User: The target is a YlxR family protein from the Terrabacteria group: MSAGRKTHGRTCIACRQVADKPELVRVVRAVDGFIHIDPSGKVNGRGAYVHPRQQCFDAAIRRRRFDHALKVRLQEDDTDKLLKDFERLKNVIEFDAHKEGDSS

The starting minibinder is: SRREFIRRLIELAFGYYHDKKPEERARIRAEYRELAREFGGNPKYRRYIDRLEALMNELDAEDQ

The predicted pose of the binder on its target:
Amino acid sequence: MSAGRKTHGRTCIACRQVADKPELVRVVRAVDGFIHIDPSGKVNGRGAYVHPRQQCFDAAIRRRRFDHALKVRLQEDDTDKLLKDFERLKNVIEFDAHKEGDSS
Amino acid sequence: SRREFIRRLIELAFGYYHDKKPEERARIRAEYRELAREFGGNPKYRRYIDRLEALMNELDAEDQ
């Protein structure tokens, strides 16, 4: 009965909750080795998905969840860049996950 | 449609933030206008479209 008839999107690496794929932001380790946010989902490389929320980005960095998901040890420059980019853009891209639900 | 909106919104925001070339920003603004035409009638989406416009204006001012 709980076999999960509906398809779920991706699992956020920070909070481990399932969300529709478009509601998560992909972070990619590109083939050139750079680690960055990949909003298109089209950059070649290993990816990880995370809610575009401060607490999820912070937790993923603090607990090295990107390292595990991307199979690489992130350098301090990598994590600083990810946080800086997210903080600048969060007002636009941070959806209120607790408000109204997303059944529409 | 919701999926399309979220993906396009995020792509435009990051694109504008990372690419300071005027021709690329003009292209992104054209796509922003299209997004606003398609989704701007819904108050739920209009809120985020307005925030994207404010971000683009701030970035233009900062990059002078």

All structures and outcomes here come from computer predictions, not laboratory measurements.

What does p.Arg7Pro do in the binder's first helix?

Expert: Predicted binding is stronger. Arg7 hydrogen-bonds to the backbone of target Ser40, whereas proline rests against target Pro22. Although proline often disrupts helices, its compact nonpolar ring may suit this neighbor. This candidate becomes the baseline.

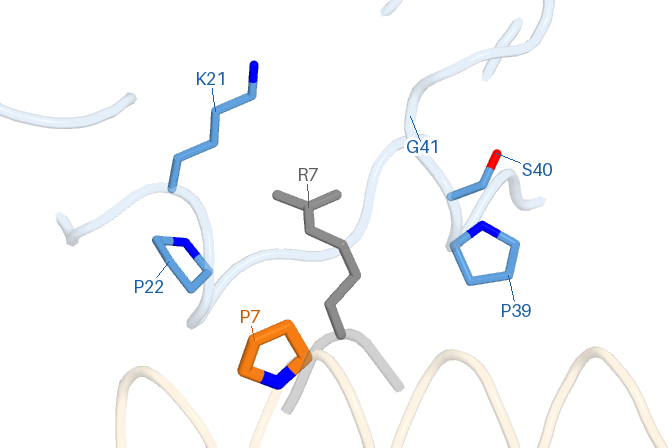
p.Arg7Pro near target Pro22 and Ser40, with the old side chain gray, the new one orange and target residues blue. Throughout, dashed lines are the polar contacts of just the one model drawn; a bond that most other predictions lack is treated as absent in the text.

User: What about p.Glu62Tyr, at the end of the third helix?

Expert: It is predicted to impair binding severely. Glu62 forms a salt bridge with target Arg88, and with tyrosine no reliable complex emerges. Losing the negative charge opposite that arginine is a likely cause, so the baseline keeps Glu62.

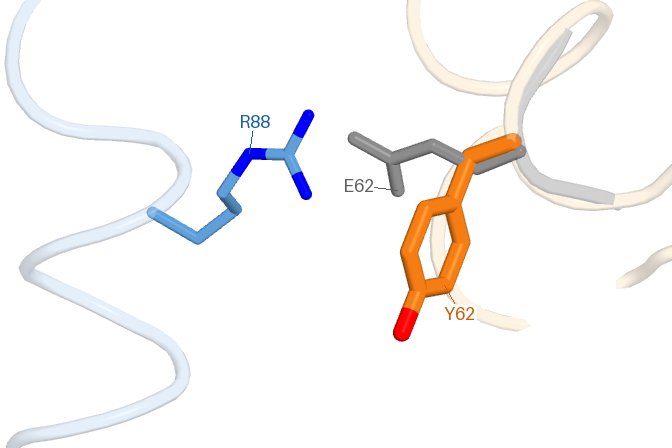
p.Glu62Tyr beside target Arg88, with the candidate overlaid on the baseline pose.

User: And p.Arg51Ile, earlier in that helix?

Expert: Predicted binding is much weaker. Arg51 lies against target Asn91 and Val92 and hydrogen-bonds to the Asn91 backbone. Isoleucine is shorter and has no side-chain donor, which may explain why the candidate finds no dependable placement. Arg51 stays.

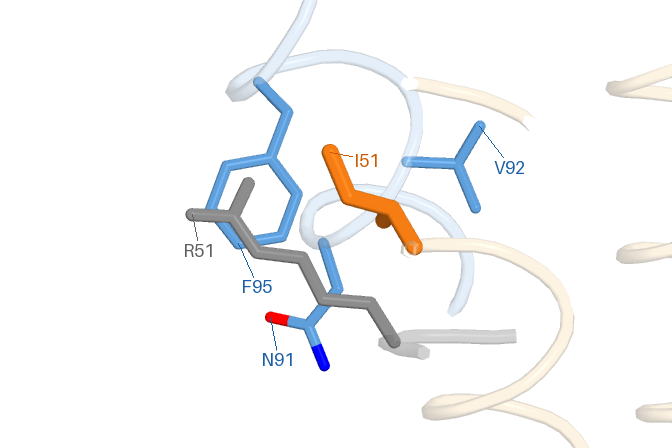
p.Arg51Ile near target Asn91, Val92 and Phe95.

User: Suppose p.Ile10Met and p.His18Leu in the first helix join p.Lys44Glu and p.Leu55Phe in the third.

Expert: Together they are predicted to impair binding greatly. Met10 preserves the contact with target Ile93, and Phe55 adds target Arg88 to leucine's partners, Leu89 and Val92. Binder positions 18 and 44 lose their faint contacts, while binder Ile6 leaves target Glu23 and binder Arg51 stops packing against target Asn91. No single replacement can be blamed, and none is kept.

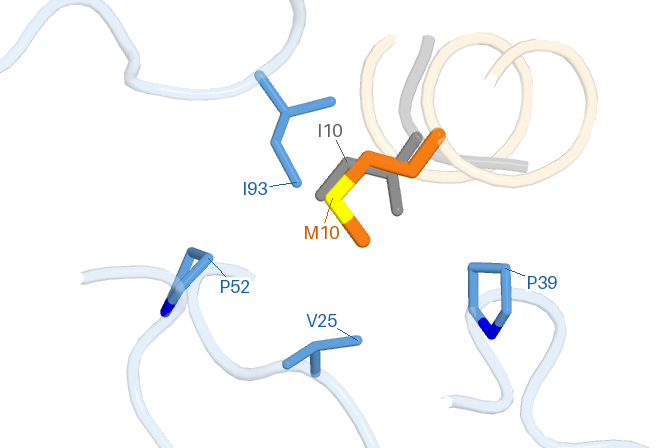
p.Ile10Met among target Val25, Pro39, Pro52 and Ile93.

User: How does p.Leu59Ile fare, late in the third helix?

Expert: Predicted binding is far weaker, so Leu59 remains. Either side chain only grazes target Arg88, and binder Ala13 and Leu55 even gain contacts, so the interface does not explain the loss. Isoleucine's branching near the backbone might suit the helix less well.

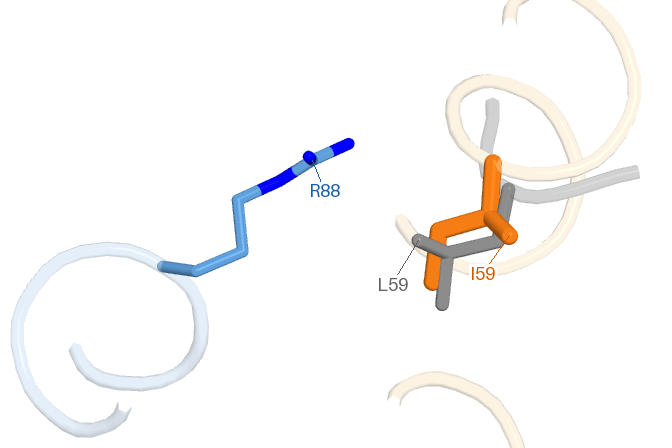
p.Leu59Ile next to target Arg88.

User: What happens with p.Tyr17Thr in the first helix?

Expert: A large loss of binding is predicted. Tyr17 hydrogen-bonds to target Asp85 and lies across Asp85, Arg88 and Leu89 on a target helix. Threonine also has a hydroxyl, but probably lacks the reach and broad surface for this job. No credible complex forms, and the baseline is unchanged.

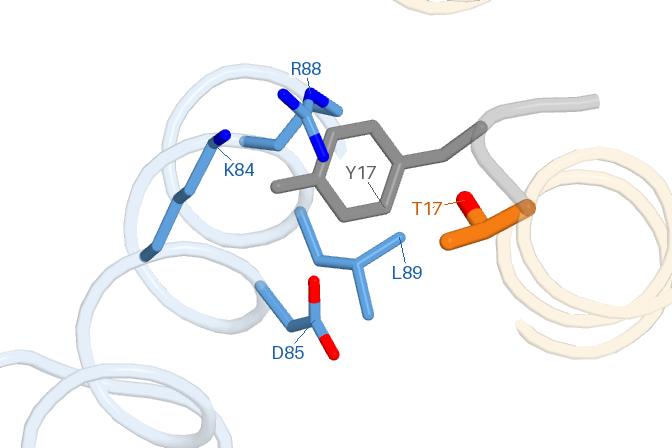
p.Tyr17Thr facing target Asp85, Arg88 and Leu89.

User: Consider p.Ile6Leu, p.Pro7Ile and p.Ile10Phe in the first helix, with p.Tyr48Arg in the third.

Expert: Predicted binding is much weaker. Binder positions 7 and 10 still meet target Pro22 and Ile93, but Leu6 exchanges target Glu23 and Phe95 for Pro22. Tyr48 contacts target Phe95 and hydrogen-bonds to the Asp96 backbone; arginine bonds to the Val92 and Glu94 backbone instead. Binder Phe5 and Tyr45 also release target Phe95. Uncovering that aromatic ring may be costly, though the replacements are not separated. The baseline stands.

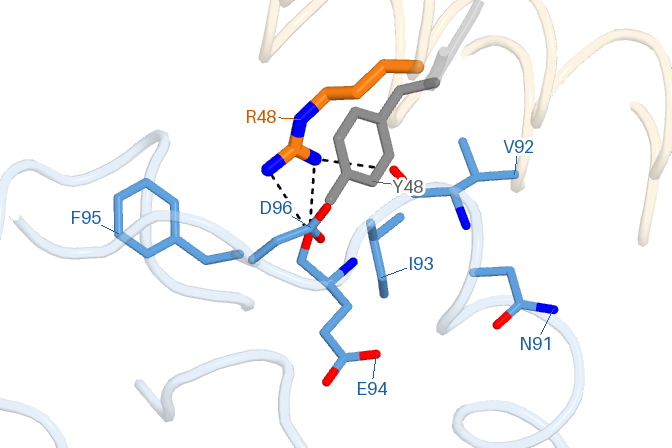
p.Tyr48Arg near target Val92, Glu94, Phe95 and Asp96.

User: What does p.Ala13Val do, midway along the first helix?

Expert: It is predicted to impair binding sharply. Ala13 lightly touches target Leu89, Val92 and Ile93, and the valine candidate cannot be placed reliably. Valine matches that hydrophobic chemistry, but there may be no room for two more methyl groups. Alanine stays.

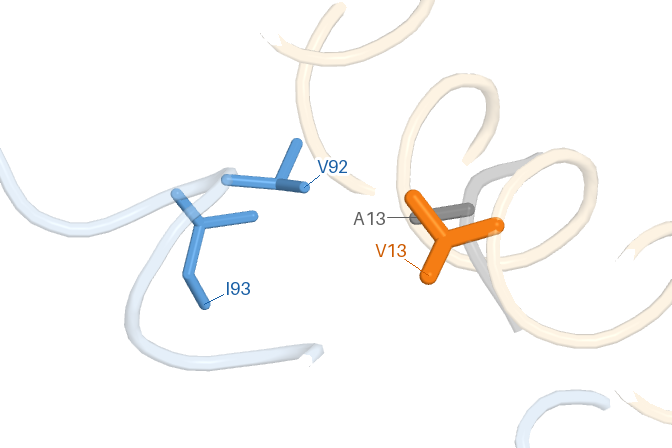
p.Ala13Val beside target Val92 and Ile93.

User: How about p.Pro7Ala, p.Leu9Met and p.Ile10Phe in the first helix, plus p.Leu52Met in the third?

Expert: Predicted binding is far weaker, and the set is dropped. Phe10 reaches beyond target Ile93 to Val25, Pro39 and Leu89. However, Ala7 loses target Pro22, both methionines merely brush target Val92 where the leucines sit snugly, and binder Phe14 loses target Ile93. Broader contact at one position apparently fails to offset looser packing elsewhere.

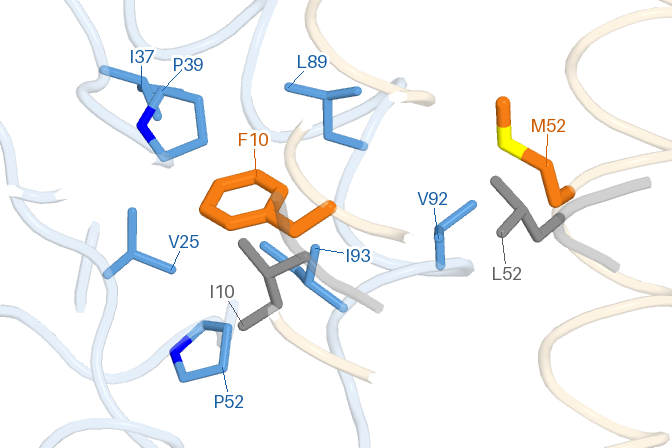
p.Ile10Phe and p.Leu52Met with target Val25, Pro39, Leu89, Val92 and Ile93.

User: What if p.Ile10Met, p.Glu11Arg and p.His18Lys in the first helix accompany p.Lys44Arg in the third?

Expert: Predicted binding is essentially unchanged. Met10 adds target Glu23 and Pro52 to Ile93, while binder position 11 still only skims target Pro39. Lys18 trades histidine's faint contacts for hydrogen bonds to target His36 and the Ile37 backbone, and Arg44 meets target Ser103. These new contacts bring no net benefit, so the baseline holds.

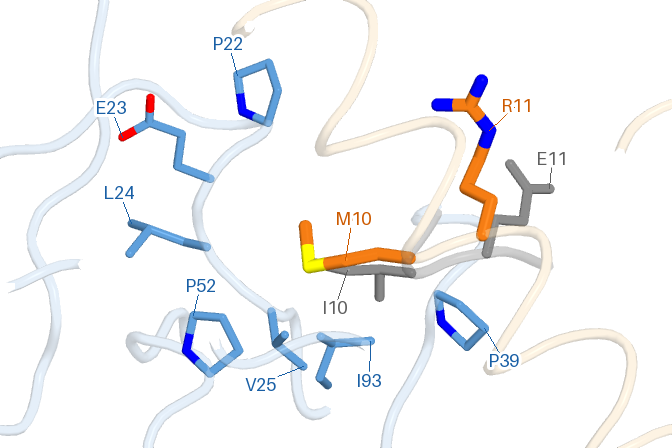
p.Ile10Met and p.Glu11Arg near target Glu23, Pro39, Pro52 and Ile93.

User: And p.His18Tyr alone, toward the end of the first helix?

Expert: This replacement is predicted to improve binding. His18 hardly reaches target Lys81 and Asp85, whereas tyrosine both leans on Asp85 and hydrogen-bonds to it. The longer side chain probably brings a donor within range of the carboxylate that binder Tyr17 already engages. Binder Ala13 also settles against target Leu89. Tyr18 joins Pro7 in the baseline.

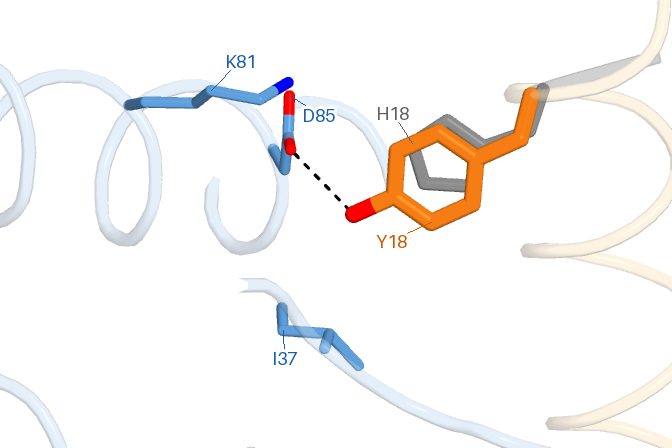
p.His18Tyr near target Ile37, Lys81 and Asp85.

User: What does p.Ala13Glu do to that baseline?

Expert: Predicted binding becomes much weaker. Ala13 sits against target Leu89, but with glutamate the binder docks differently, hydrogen-bonding to target Ser40 and placing the new negative charge near target Asp38. A larger, charged group probably cannot fit the original hydrophobic site. It is not retained.

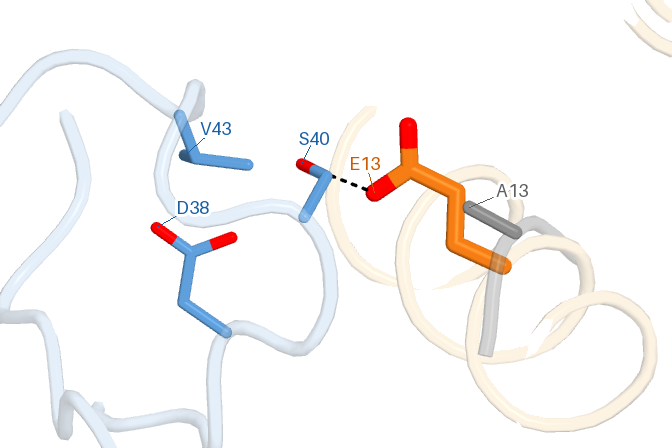
p.Ala13Glu near target Asp38, Ser40 and Val43, with the baseline binder overlaid on the new pose.

User: Take p.Ile10Gln and p.Phe14Gly in the first helix, with p.Arg51Leu and p.Leu52Asn in the third.

Expert: The combination is predicted to impair binding heavily, and yields no trustworthy complex. In the baseline, Phe14 spans target Ile37, Pro39, Leu89 and Ile93, while Ile10 and Leu52 cover target Ile93 and Val92. Glycine and the two polar amides remove much of this hydrophobic surface, and Leu51 cannot repeat arginine's bond to target Asn91. Any of these could contribute, and the baseline stays.

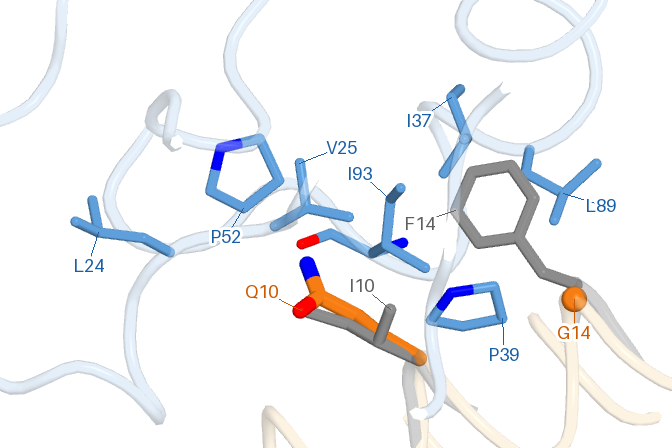
p.Phe14Gly and p.Ile10Gln by target Ile37, Pro39, Leu89 and Ile93, with the candidate overlaid on the baseline pose.

User: What about p.Glu11Arg, p.Tyr17Glu and p.Tyr18Trp in the first helix, with p.Leu52Ile in the third?

Expert: Predicted binding is far weaker, again without a reliable placement. Both binder tyrosines that hydrogen-bond to target Asp85 are gone, and Glu17 would put a like charge near that aspartate. Repulsion is plausible, but the reshaped side chain facing target Val92 and the charge reversal near target Pro39 may matter too. None is adopted.

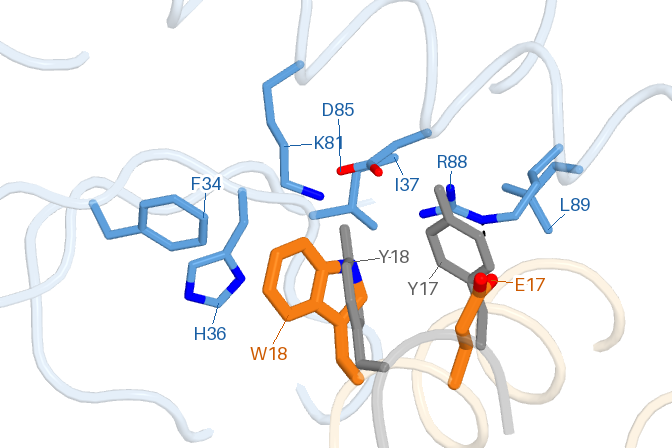
p.Tyr18Trp and p.Tyr17Glu near target Ile37, Asp85, Arg88 and Leu89.

User: How do p.Ile6Gln, p.Ile10Met and p.Glu11Arg in the first helix fare with p.Lys44Glu in the third?

Expert: They are predicted to improve binding, and all enter the baseline. Gln6 preserves the contact with target Phe95, flexible Met10 reaches target Pro52 as well as Ile93, and Arg11 remains peripheral. Lys44 has no steady partner, but Glu44 touches target Lys99, whose charge may suit it. Binder Tyr18 gains target Pro39, although binder Arg2 loses its salt bridge to target Glu23. Met10, Arg11 and Glu44 also appear in neutral or losing candidates, so the credit belongs to the combination.

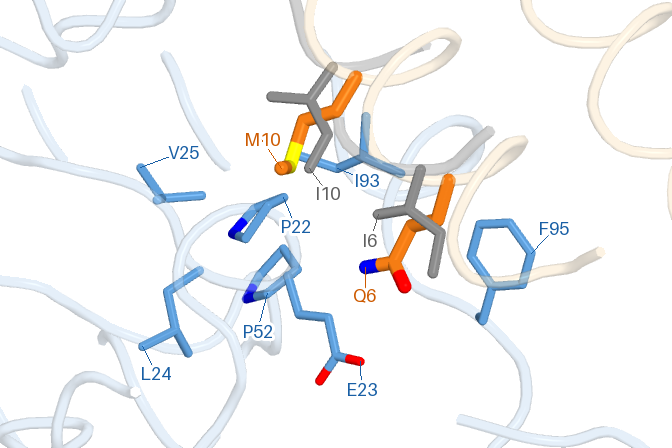
p.Ile10Met and p.Ile6Gln near target Glu23, Pro52, Ile93 and Phe95.

User: And p.Ala13Tyr, in the middle of the first helix?

Expert: It is predicted to impair binding greatly. Alanine's methyl group nestles against target Leu89, while tyrosine leaves the binder without a convincing pose. As with valine and glutamate, a shortage of space is the likely explanation. Ala13 remains.

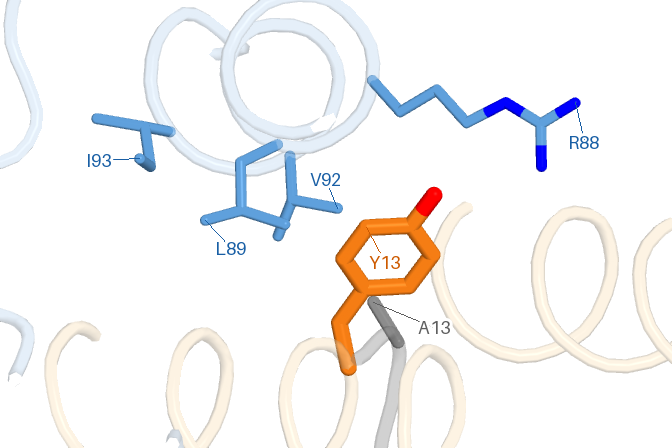
p.Ala13Tyr beside target Arg88, Leu89, Val92 and Ile93.

User: What does p.Tyr17Trp do, a helical turn further along?

Expert: Predicted binding is much weaker, and Tyr17 is kept. Tryptophan retains the hydrogen bond to target Asp85 and the packing against Asp85, Arg88 and Leu89, so the contacts offer no explanation. The bulkier ring may simply fit less comfortably.

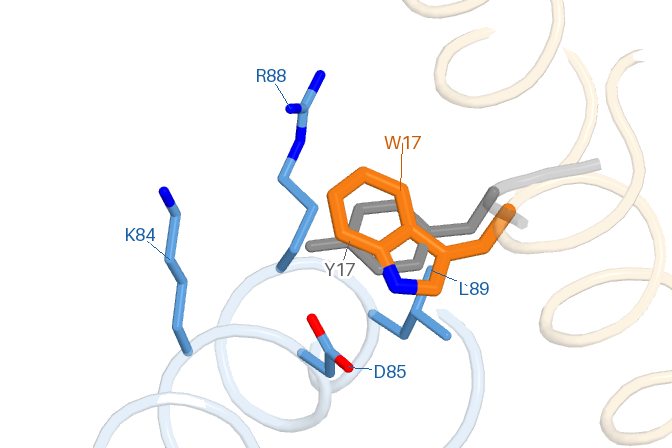
p.Tyr17Trp facing target Asp85, Arg88 and Leu89.

User: Which design is best overall?

Expert: It carries p.Ile6Gln, p.Arg7Pro, p.Ile10Met, p.Glu11Arg, p.His18Tyr and p.Lys44Glu. Its modelled interface is confident, and its predicted binding is far stronger than the starting design's.

Its sequence is: SRREFQPRLMRLAFGYYYDKKPEERARIRAEYRELAREFGGNPEYRRYIDRLEALMNELDAEDQ

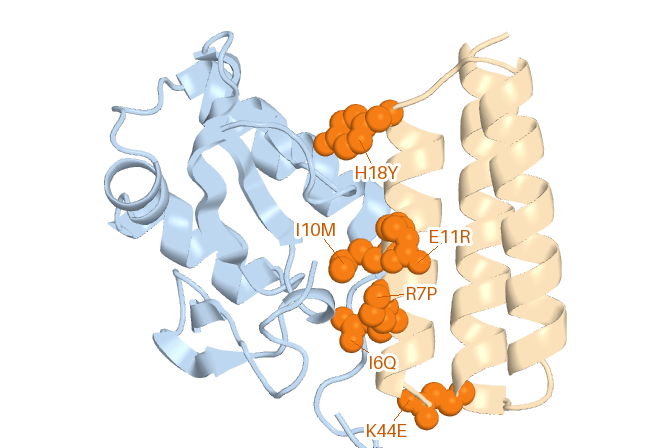
The final complex, with the target pale blue, the binder pale orange and side chains differing from the start as orange spheres.

User: What does this target want from a binder?

Expert: The predictions favor a close-fitting hydrophobic center. Binder Phe14 covers target Ile37, Pro39, Leu89 and Ile93, with Met10 alongside, and binder Leu9, Leu52 and Leu55 surround target Val92. These roles are inferred from contacts and grouped replacements. Single replacements point more directly to a small alanine at binder position 13 and to proline at 7, against target Pro22.

Around that center, they favor tyrosines at binder positions 17 and 18 for target Asp85, glutamates at 58 and 62 for target Arg88, and arginine at 51 for the target's Asn91 backbone. Binder Phe5 and Tyr48 supply aromatic cover for target Phe95.

The predictions argue against enlarging binder Ala13, swapping Tyr17 for threonine or tryptophan, or giving up the polar partnerships of Arg51 and Glu62. Even isoleucine for binder Leu59 fares badly, so neither chemical similarity nor added contacts should be taken as a sign that a replacement is safe.